How can a small protein grip a surface where nonpolar patches lie among charged side chains and exposed loop backbone? It must cover those patches while compensating any polar groups it takes away from water. Here the target is a DNA-binding protein from Enterobacterales, and a 70-residue minibinder meets it with two helices.

Target sequence: MNTTVAINDVLQQECIILDADCQSKEQIIAKLTDLLCQTGAVTNKETFLNDVYLREELGSTGFENHIAIPHGKSVAVAKTRIAVGRLRRDIPWETIDGTKVRLVILFAVKESDKDVGHIKMLAKISIALGDEDVVDQLLHVKNREEIFHLLLSHSGA

Starting binder: MTEEEFLEIVREMFQELLDPQRRRGPSPRHMQLFEFLADLFKDIHEDYFGTDFAAFDAIVREYRRKMEEQ

The predicted pose of the binder on its target:
């Protein structure tokens, strides 16, 4: 099982926004991609965004309870990472329960990622997002450090 | 990492998604997360072990059935 250190391998504080002023799916995905670019995790914004949108065409990434988990595996990803964006206001997104999206977790997956710990941590984070209490708390956190603790405490601490 | 080791990780993660404390019956969120993880793991499998998905697909079918039969 992965430990607290493993989540820090895939999520950096610089890739968390708590009150993003975005109006659309495209804006928040682009904003989160900018953060990943600034940290070097994504090396080509246009290529990565295209891969994310191609995945969106296969089926909506909007989940229940105001969350969306857009994702892309791409040659433009140098390091497997996630970016977390909580929006200032709900935005339209195709969700399975008809709710608008307030919390977006963007998964950037490196092609042929050889680090088993990264793969397991992404899976653990995804499993944590299946917990309604985790999602409710993420929607109301006051600082970025709480994001880490919420995701970590439910990923098998 | 061998294919056998990878497939054991896949089983472990799907088993954790079944969460013994989960509410009765499948939720759409858990099914969507299951399919997301299945897609993620299949992409990884292809990158490292090629396109012979027989063993992988069997695991996915096993756990999809478990998710649906609650």
């Amino acid at each position: 099982m992965n430990t607290t250190v493993a989540i820090n391998d895939v999520l950096q504080q610089e890739c968390i926004i708590l009150d993003a002023d975005c109006q659309s799916k495209e804006q928040i995905i682009a904003k989160l991609t900018d953060l990943l670019c600034q940290t070097g995790a994504v090396t080509n914004k246009e290529t990565f965004l295209n891969d994310v949108y191609l995945r969106e065409e296969l089926g909506s990434t909007g989940f229940e309870n105001h969350i969306a988990i857009p994702h892309g595996k791409s040659v433009a990803v140098a390091k497997t990472r996630i970016a977390v964006g909580r929006l200032r206001r709900d935005i339209p997104w195709e969700t399975i329960d008809g709710t608008k999206v307030r919390l977006v977790i963007l998964f950037a997956v490196k092609e042929s990622d050889k680090d088993v710990g990264h793969i397991k941590m992404l899976a653990k984070i995804s499993i944590a997002l299946g917990d309604e209490d985790v999602v409710d708390q993420l929607l109301h956190v006051k600082n970025r450090e709480e994001i880490f603790h919420l995701l970590l405490s439910h990923s098998g601490a | 990492m061998t294919e056998e080791e990878f497939l054991e990780i896949v089983r472990e993660m799907f088993q954790e998604l079944l969460d013994p404390q989960r509410r009765r019956g499948p939720s759409p969120r858990h099914m969507q997360l299951f399919e997301f993880l299945a897609d993620l793991f299949k992409d990884i499998h292809e990158d490292y072990f090629g396109t012979d998905f027989a063993a992988f697909d069997a695991i996915v079918r096993e756990y999809r059935r478990k998710m649906e039969e609650q």

All structures and effects below are computed predictions, and none has been confirmed by experiment. Residues belong to the binder unless marked as the target's.

## Variant 1

Q: Evaluate the effect of Q32->R on affinity for the target.

A: No discernible effect is predicted. In helix 2, arginine keeps glutamine's packing against target F63 and I96 and one of its two backbone hydrogen bonds. The start remains the best design so far.

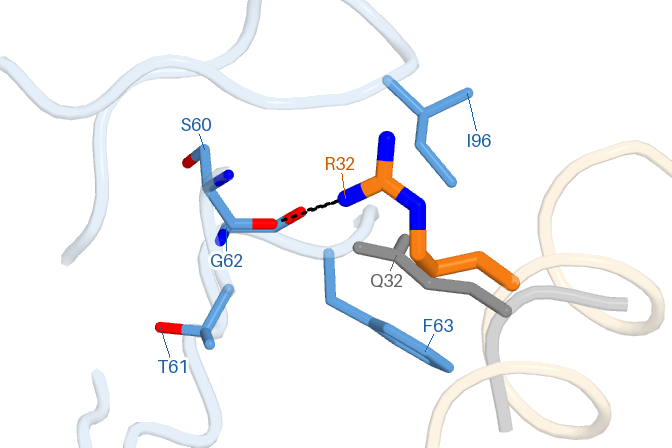
Q32->R, with the old side chain gray, the new one orange, and target S60, G62, F63 and I96 blue. In every panel, a dashed line is a polar contact in that particular model; a bond that most other predictions lack is treated as absent in the text.

## Variant 2

Q: Would you expect H30->N/L37->M to loosen the binder's hold?

A: No, the modelled hold is unchanged. In helix 2, N30 loses histidine's hydrogen bond to the target G130 backbone, while residue 37 shifts from target A123 and S126 to I127.

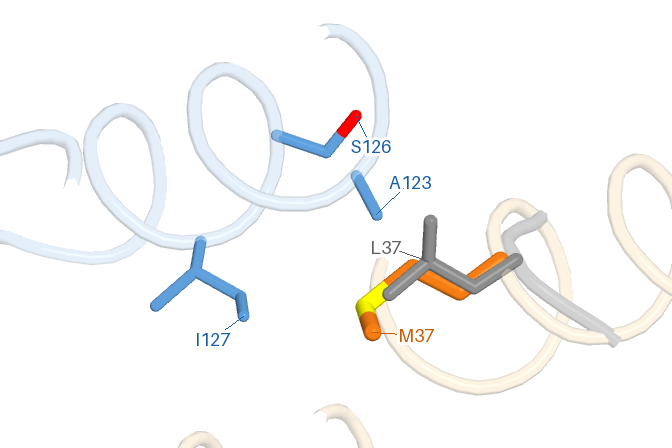
L37->M beside target A123, S126 and I127.

## Variant 3

Q: Should M13->F/L17->F go into the affinity-maturation round?

A: Optional; predicted binding seems unaffected. Both helix 1 side chains stay nonpolar and together still cover target A123, K124 and I127, so the rings apparently add little.

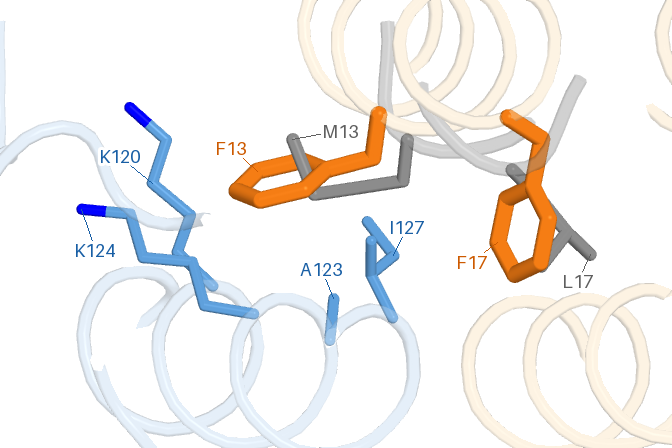
M13->F/L17->F beside target K120, A123, K124 and I127.

## Variant 4

Q: Will the target be bound less tightly after F41->R?

A: Yes, less tightly, by prediction. F41 in helix 2 rests on target I119 and A123, a nonpolar patch probably ill suited to a charge. The variant cannot be placed reliably, so its contacts are unknown.

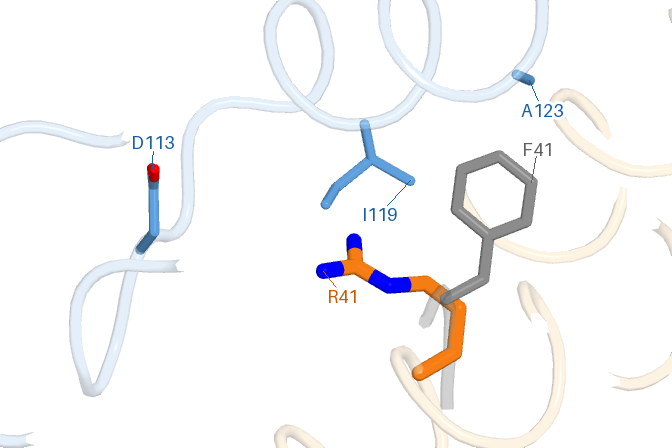
F41->R with target D113, I119 and A123.

## Variant 5

Q: Is the P20->L/Y48->L variant a poorer binder than the best design so far?

A: No, it is predicted to be far better, and both substitutions carry forward. P20 in helix 1 has no lasting contact, whereas leucine reaches target I127, G130 and D131, and nearby R24 gains salt bridges to target D131 and D133. Removing proline may also steady the helix. In helix 2, L48 gives up hydrogen bonds to the target backbone and lies against target S112 and K114. Neither leucine can be credited alone.

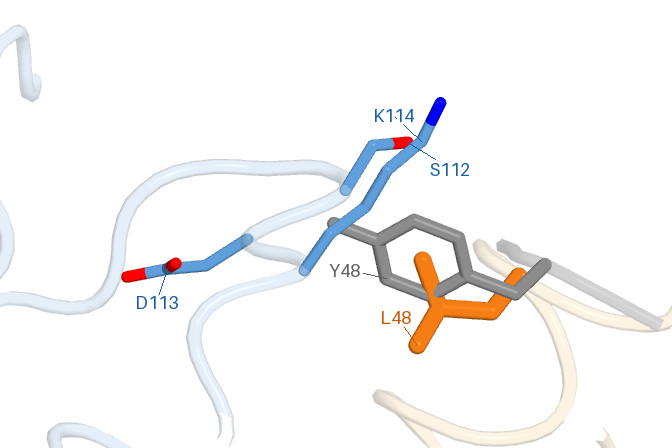
Y48->L beside target S112, D113 and K114.

## Variant 6

Q: Evaluate the effect of S27->T/F41->D on affinity.

A: Predicted affinity decreases. Loop residue 27 keeps its hydrogen bond to target E64, but D41 leaves target I119 and A123. As with arginine, a charge replacing this ring is the likely cause.

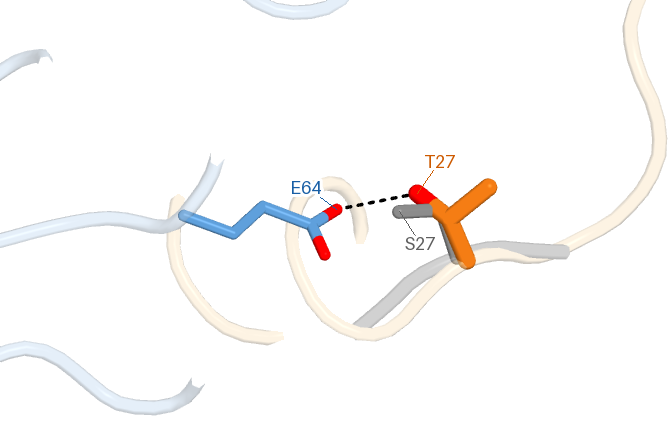
S27->T beside target E64.

## Variant 7

Q: Would you expect R24->N to loosen the binder's hold?

A: No, the computed hold is about the same. This helix 1 position loses its salt bridges to target D131 and D133, suggesting they contribute little, perhaps because water competes for the charges.

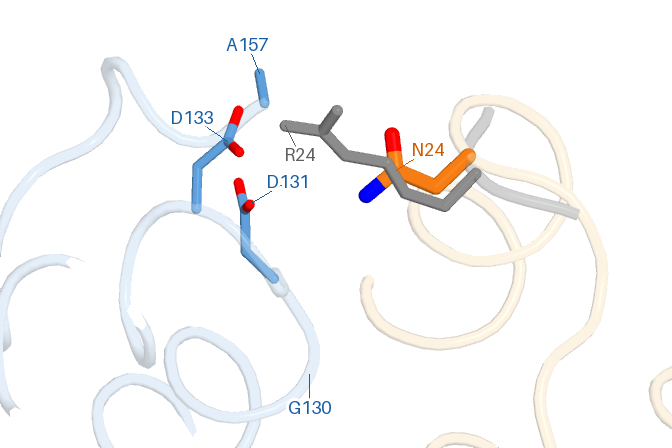
R24->N near target G130, D131 and D133.

## Variant 8

Q: Should P28->F go into the affinity-maturation round?

A: Optional; binding seems unaffected in the prediction. Proline, early in helix 2, only grazes target E64 and I96. Phenylalanine leans on that glutamate, probably an unrewarding partner for a nonpolar ring.

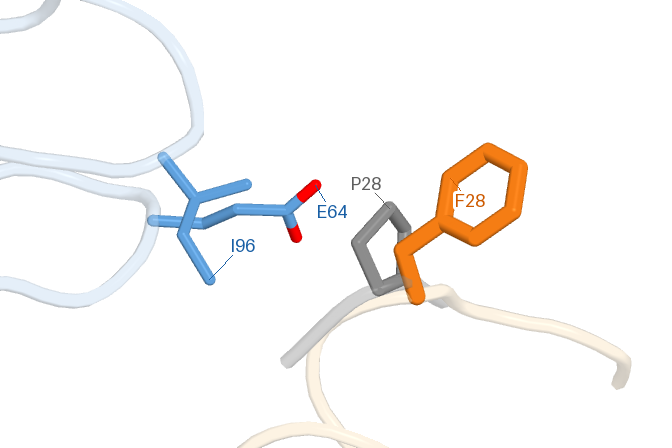
P28->F beside target E64 and I96.

## Variant 9

Q: Will the target be bound less tightly after R24->K/D43->S?

A: No, tighter binding is predicted, and both substitutions are kept. K24 preserves the salt bridges and adds packing against target D131. In helix 2, S43 gains hydrogen bonds to target K73, while D39 takes over D43's bridge to target R55. Either substitution could supply the gain.

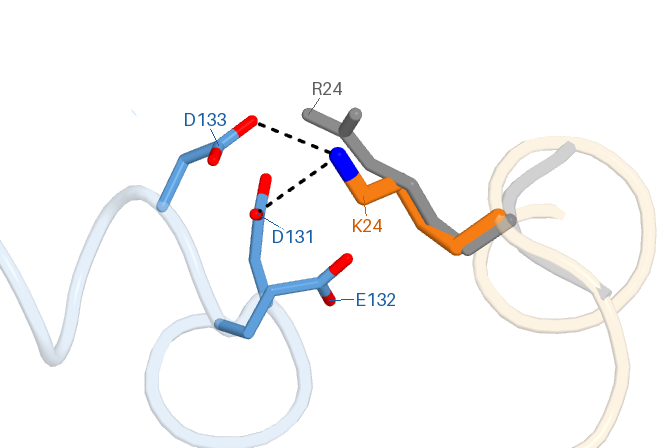
R24->K beside target D131, E132 and D133.

## Variant 10

Q: Is the E12->Y/P28->R variant a poorer binder than the best design so far?

A: Yes, it is modelled as poorer. R28 gains a salt bridge to target E64, but helix 1 loses those from E12 to target K120 and E16 to target K124. The contacts do not settle which substitution is responsible.

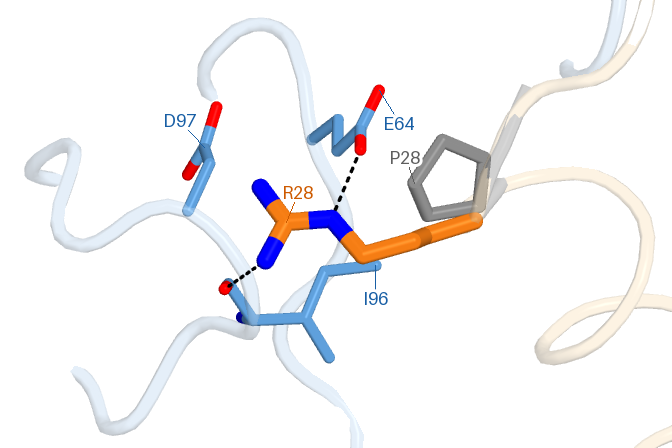
P28->R near target E64, I96 and D97.

## Variant 11

Q: Evaluate the effect of E16->N/S27->I on affinity.

A: Computed affinity shows no discernible change. The bridges to target K120 and K124 disappear again, and residue 27 trades its hydrogen bond to target E64 for packing against target E132. Either those bridges are dispensable or the new packing compensates.

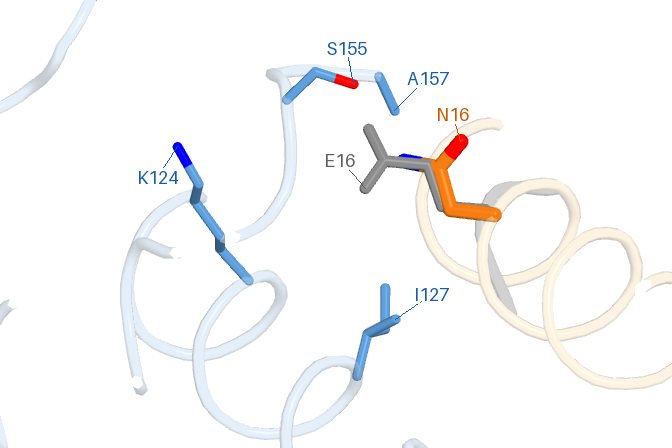
E16->N near target K124 and I127.

## Variant 12

Q: Would you expect L17->M/R29->K to loosen the binder's hold?

A: No, the predicted hold is unchanged. M17 still covers target I127. In helix 2, K29 stays against target E64 and G130 without arginine's salt bridges to target E64 and E132, which therefore seem unnecessary.

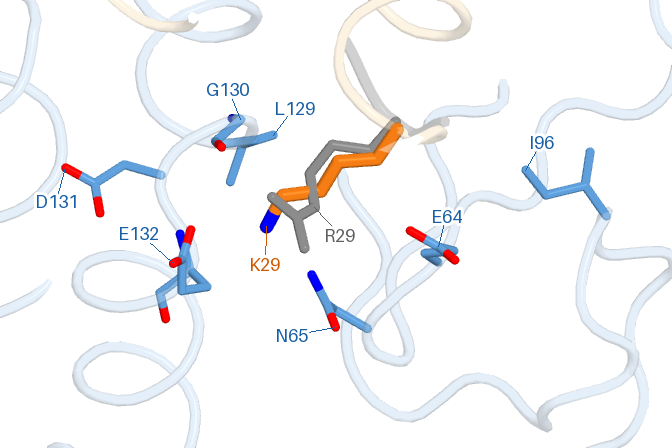
R29->K near target E64, G130 and E132.

## Variant 13

Q: Should M1->F/E16->T go into the affinity-maturation round?

A: No; it seems to undermine predicted binding. At the N-terminus, F1 touches target K114 as well as V116, while T16 exchanges the bridge to target K124 for contact with target I127. Variant 11 tolerates the same helix 1 losses, so the contacts leave this decline unexplained.

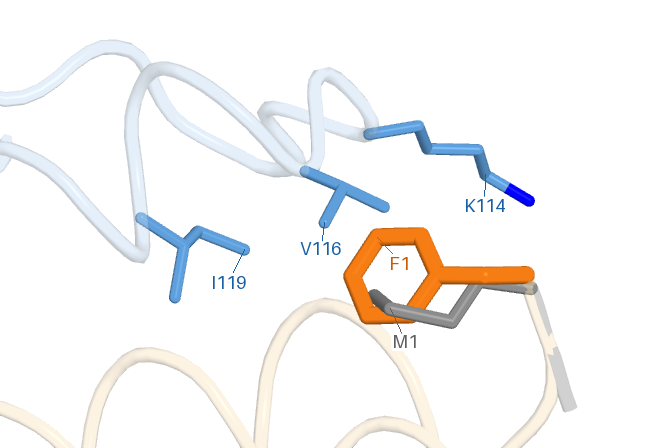
M1->F near target K114, V116 and I119.

## Variant 14

Q: Will the target be bound less tightly after R29->I?

A: No, more tightly in the model, and I29 carries forward. Arginine's salt bridges and hydrogen bonds go, but isoleucine keeps the packing against target E64 and G130 and adds target F63, N65 and I67. A branched nonpolar side chain apparently suits this loop better, despite the nearby acids.

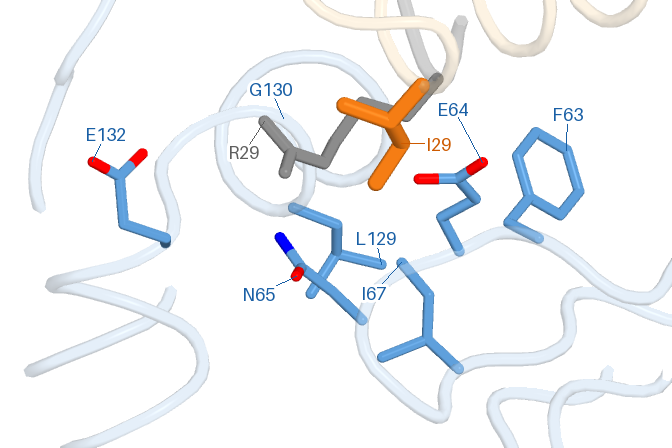
R29->I among target F63, E64, N65, I67 and G130.

## Variant 15

Q: Is the K24->L variant a poorer binder than the best design so far?

A: No, it is predicted to be equivalent. Leucine stays against target D131 but forfeits salt bridges to target D131, E132 and D133, again suggesting that charge here matters little.

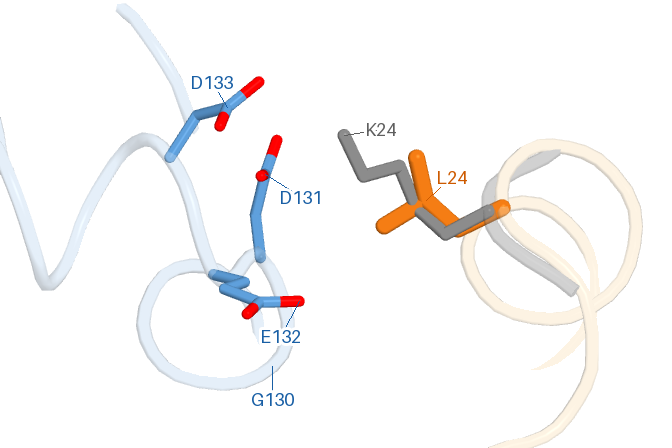
K24->L beside target D131, E132 and D133.

## Variant 16

Q: Evaluate the effect of P28->G/F36->M on affinity.

A: No clear change in affinity is expected. The G28 backbone hydrogen-bonds to target E64. In helix 2, M36 loses target F107 and S126 but retains target F63, I69 and H71, which may be packing enough.

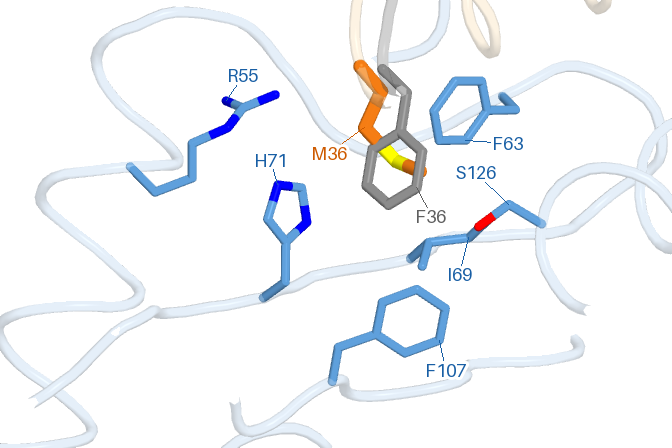
F36->M among target F63, I69, H71, F107 and S126.

## Variant 17

Q: Would you expect L17->E/D47->I to loosen the binder's hold?

A: Yes, the predicted hold loosens greatly. Charged E17 scarcely reaches target I127, which leucine covers. In helix 2, I47 cannot form aspartate's salt bridge to target K73 or its hydrogen bond to the target S112 backbone. Either mismatch, or both, could explain the drop.

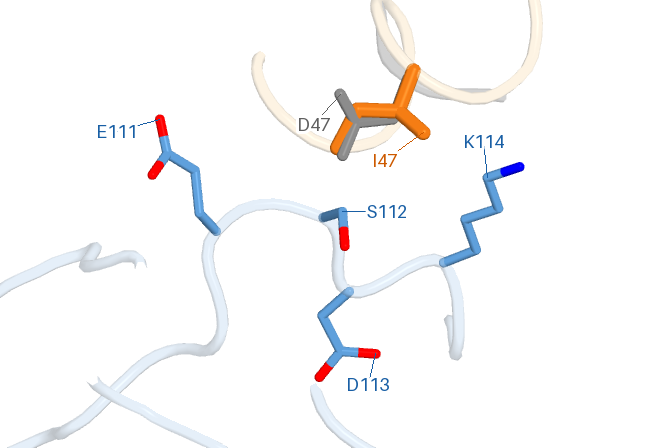
D47->I near target S112 and K114, with the old binder laid onto the new pose.

## What this target wants

The best design overall is variant 14, which carries P20->L/R24->K/R29->I/D43->S/Y48->L. It is predicted to bind far better than the start, through a confidently modelled interface.

Final binder: MTEEEFLEIVREMFQELLDLQRRKGPSPIHMQLFEFLADLFKSIHEDLFGTDFAAFDAIVREYRRKMEEQ

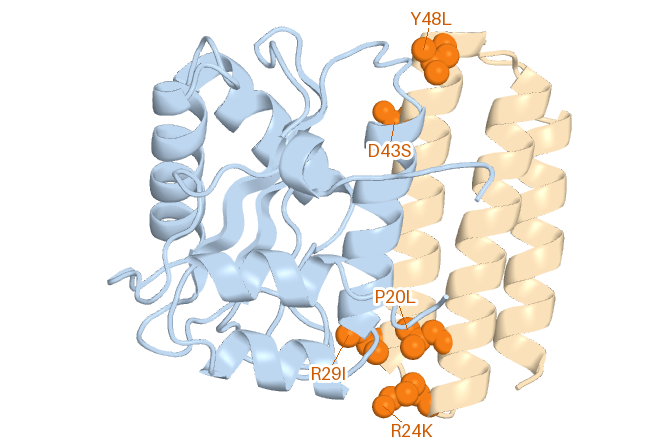
The final complex, with the target pale blue, the binder pale orange, and side chains that differ from the start as orange spheres.

The predictions favor a broad nonpolar face. M13, L17, L20, L37 and F41 cover the target helix bearing I119, A123 and I127, while I29, L33 and F36 gather around target F63. Only I29 shows a benefit in isolation; the leucines at 20 and 48 arrive together, as do K24 and S43.

Beside this face, the favored design offers target K73 polar partners in S43 and D47, and pairs D39 with target R55. Charge looks optional at position 24, and nonpolar exchanges at 13, 17, 36 and 37 are tolerated in the combinations tried.

The predictions argue against a charge at 41, against the pairs E12->Y/P28->R and M1->F/E16->T, and most strongly against charging position 17 while making 47 nonpolar.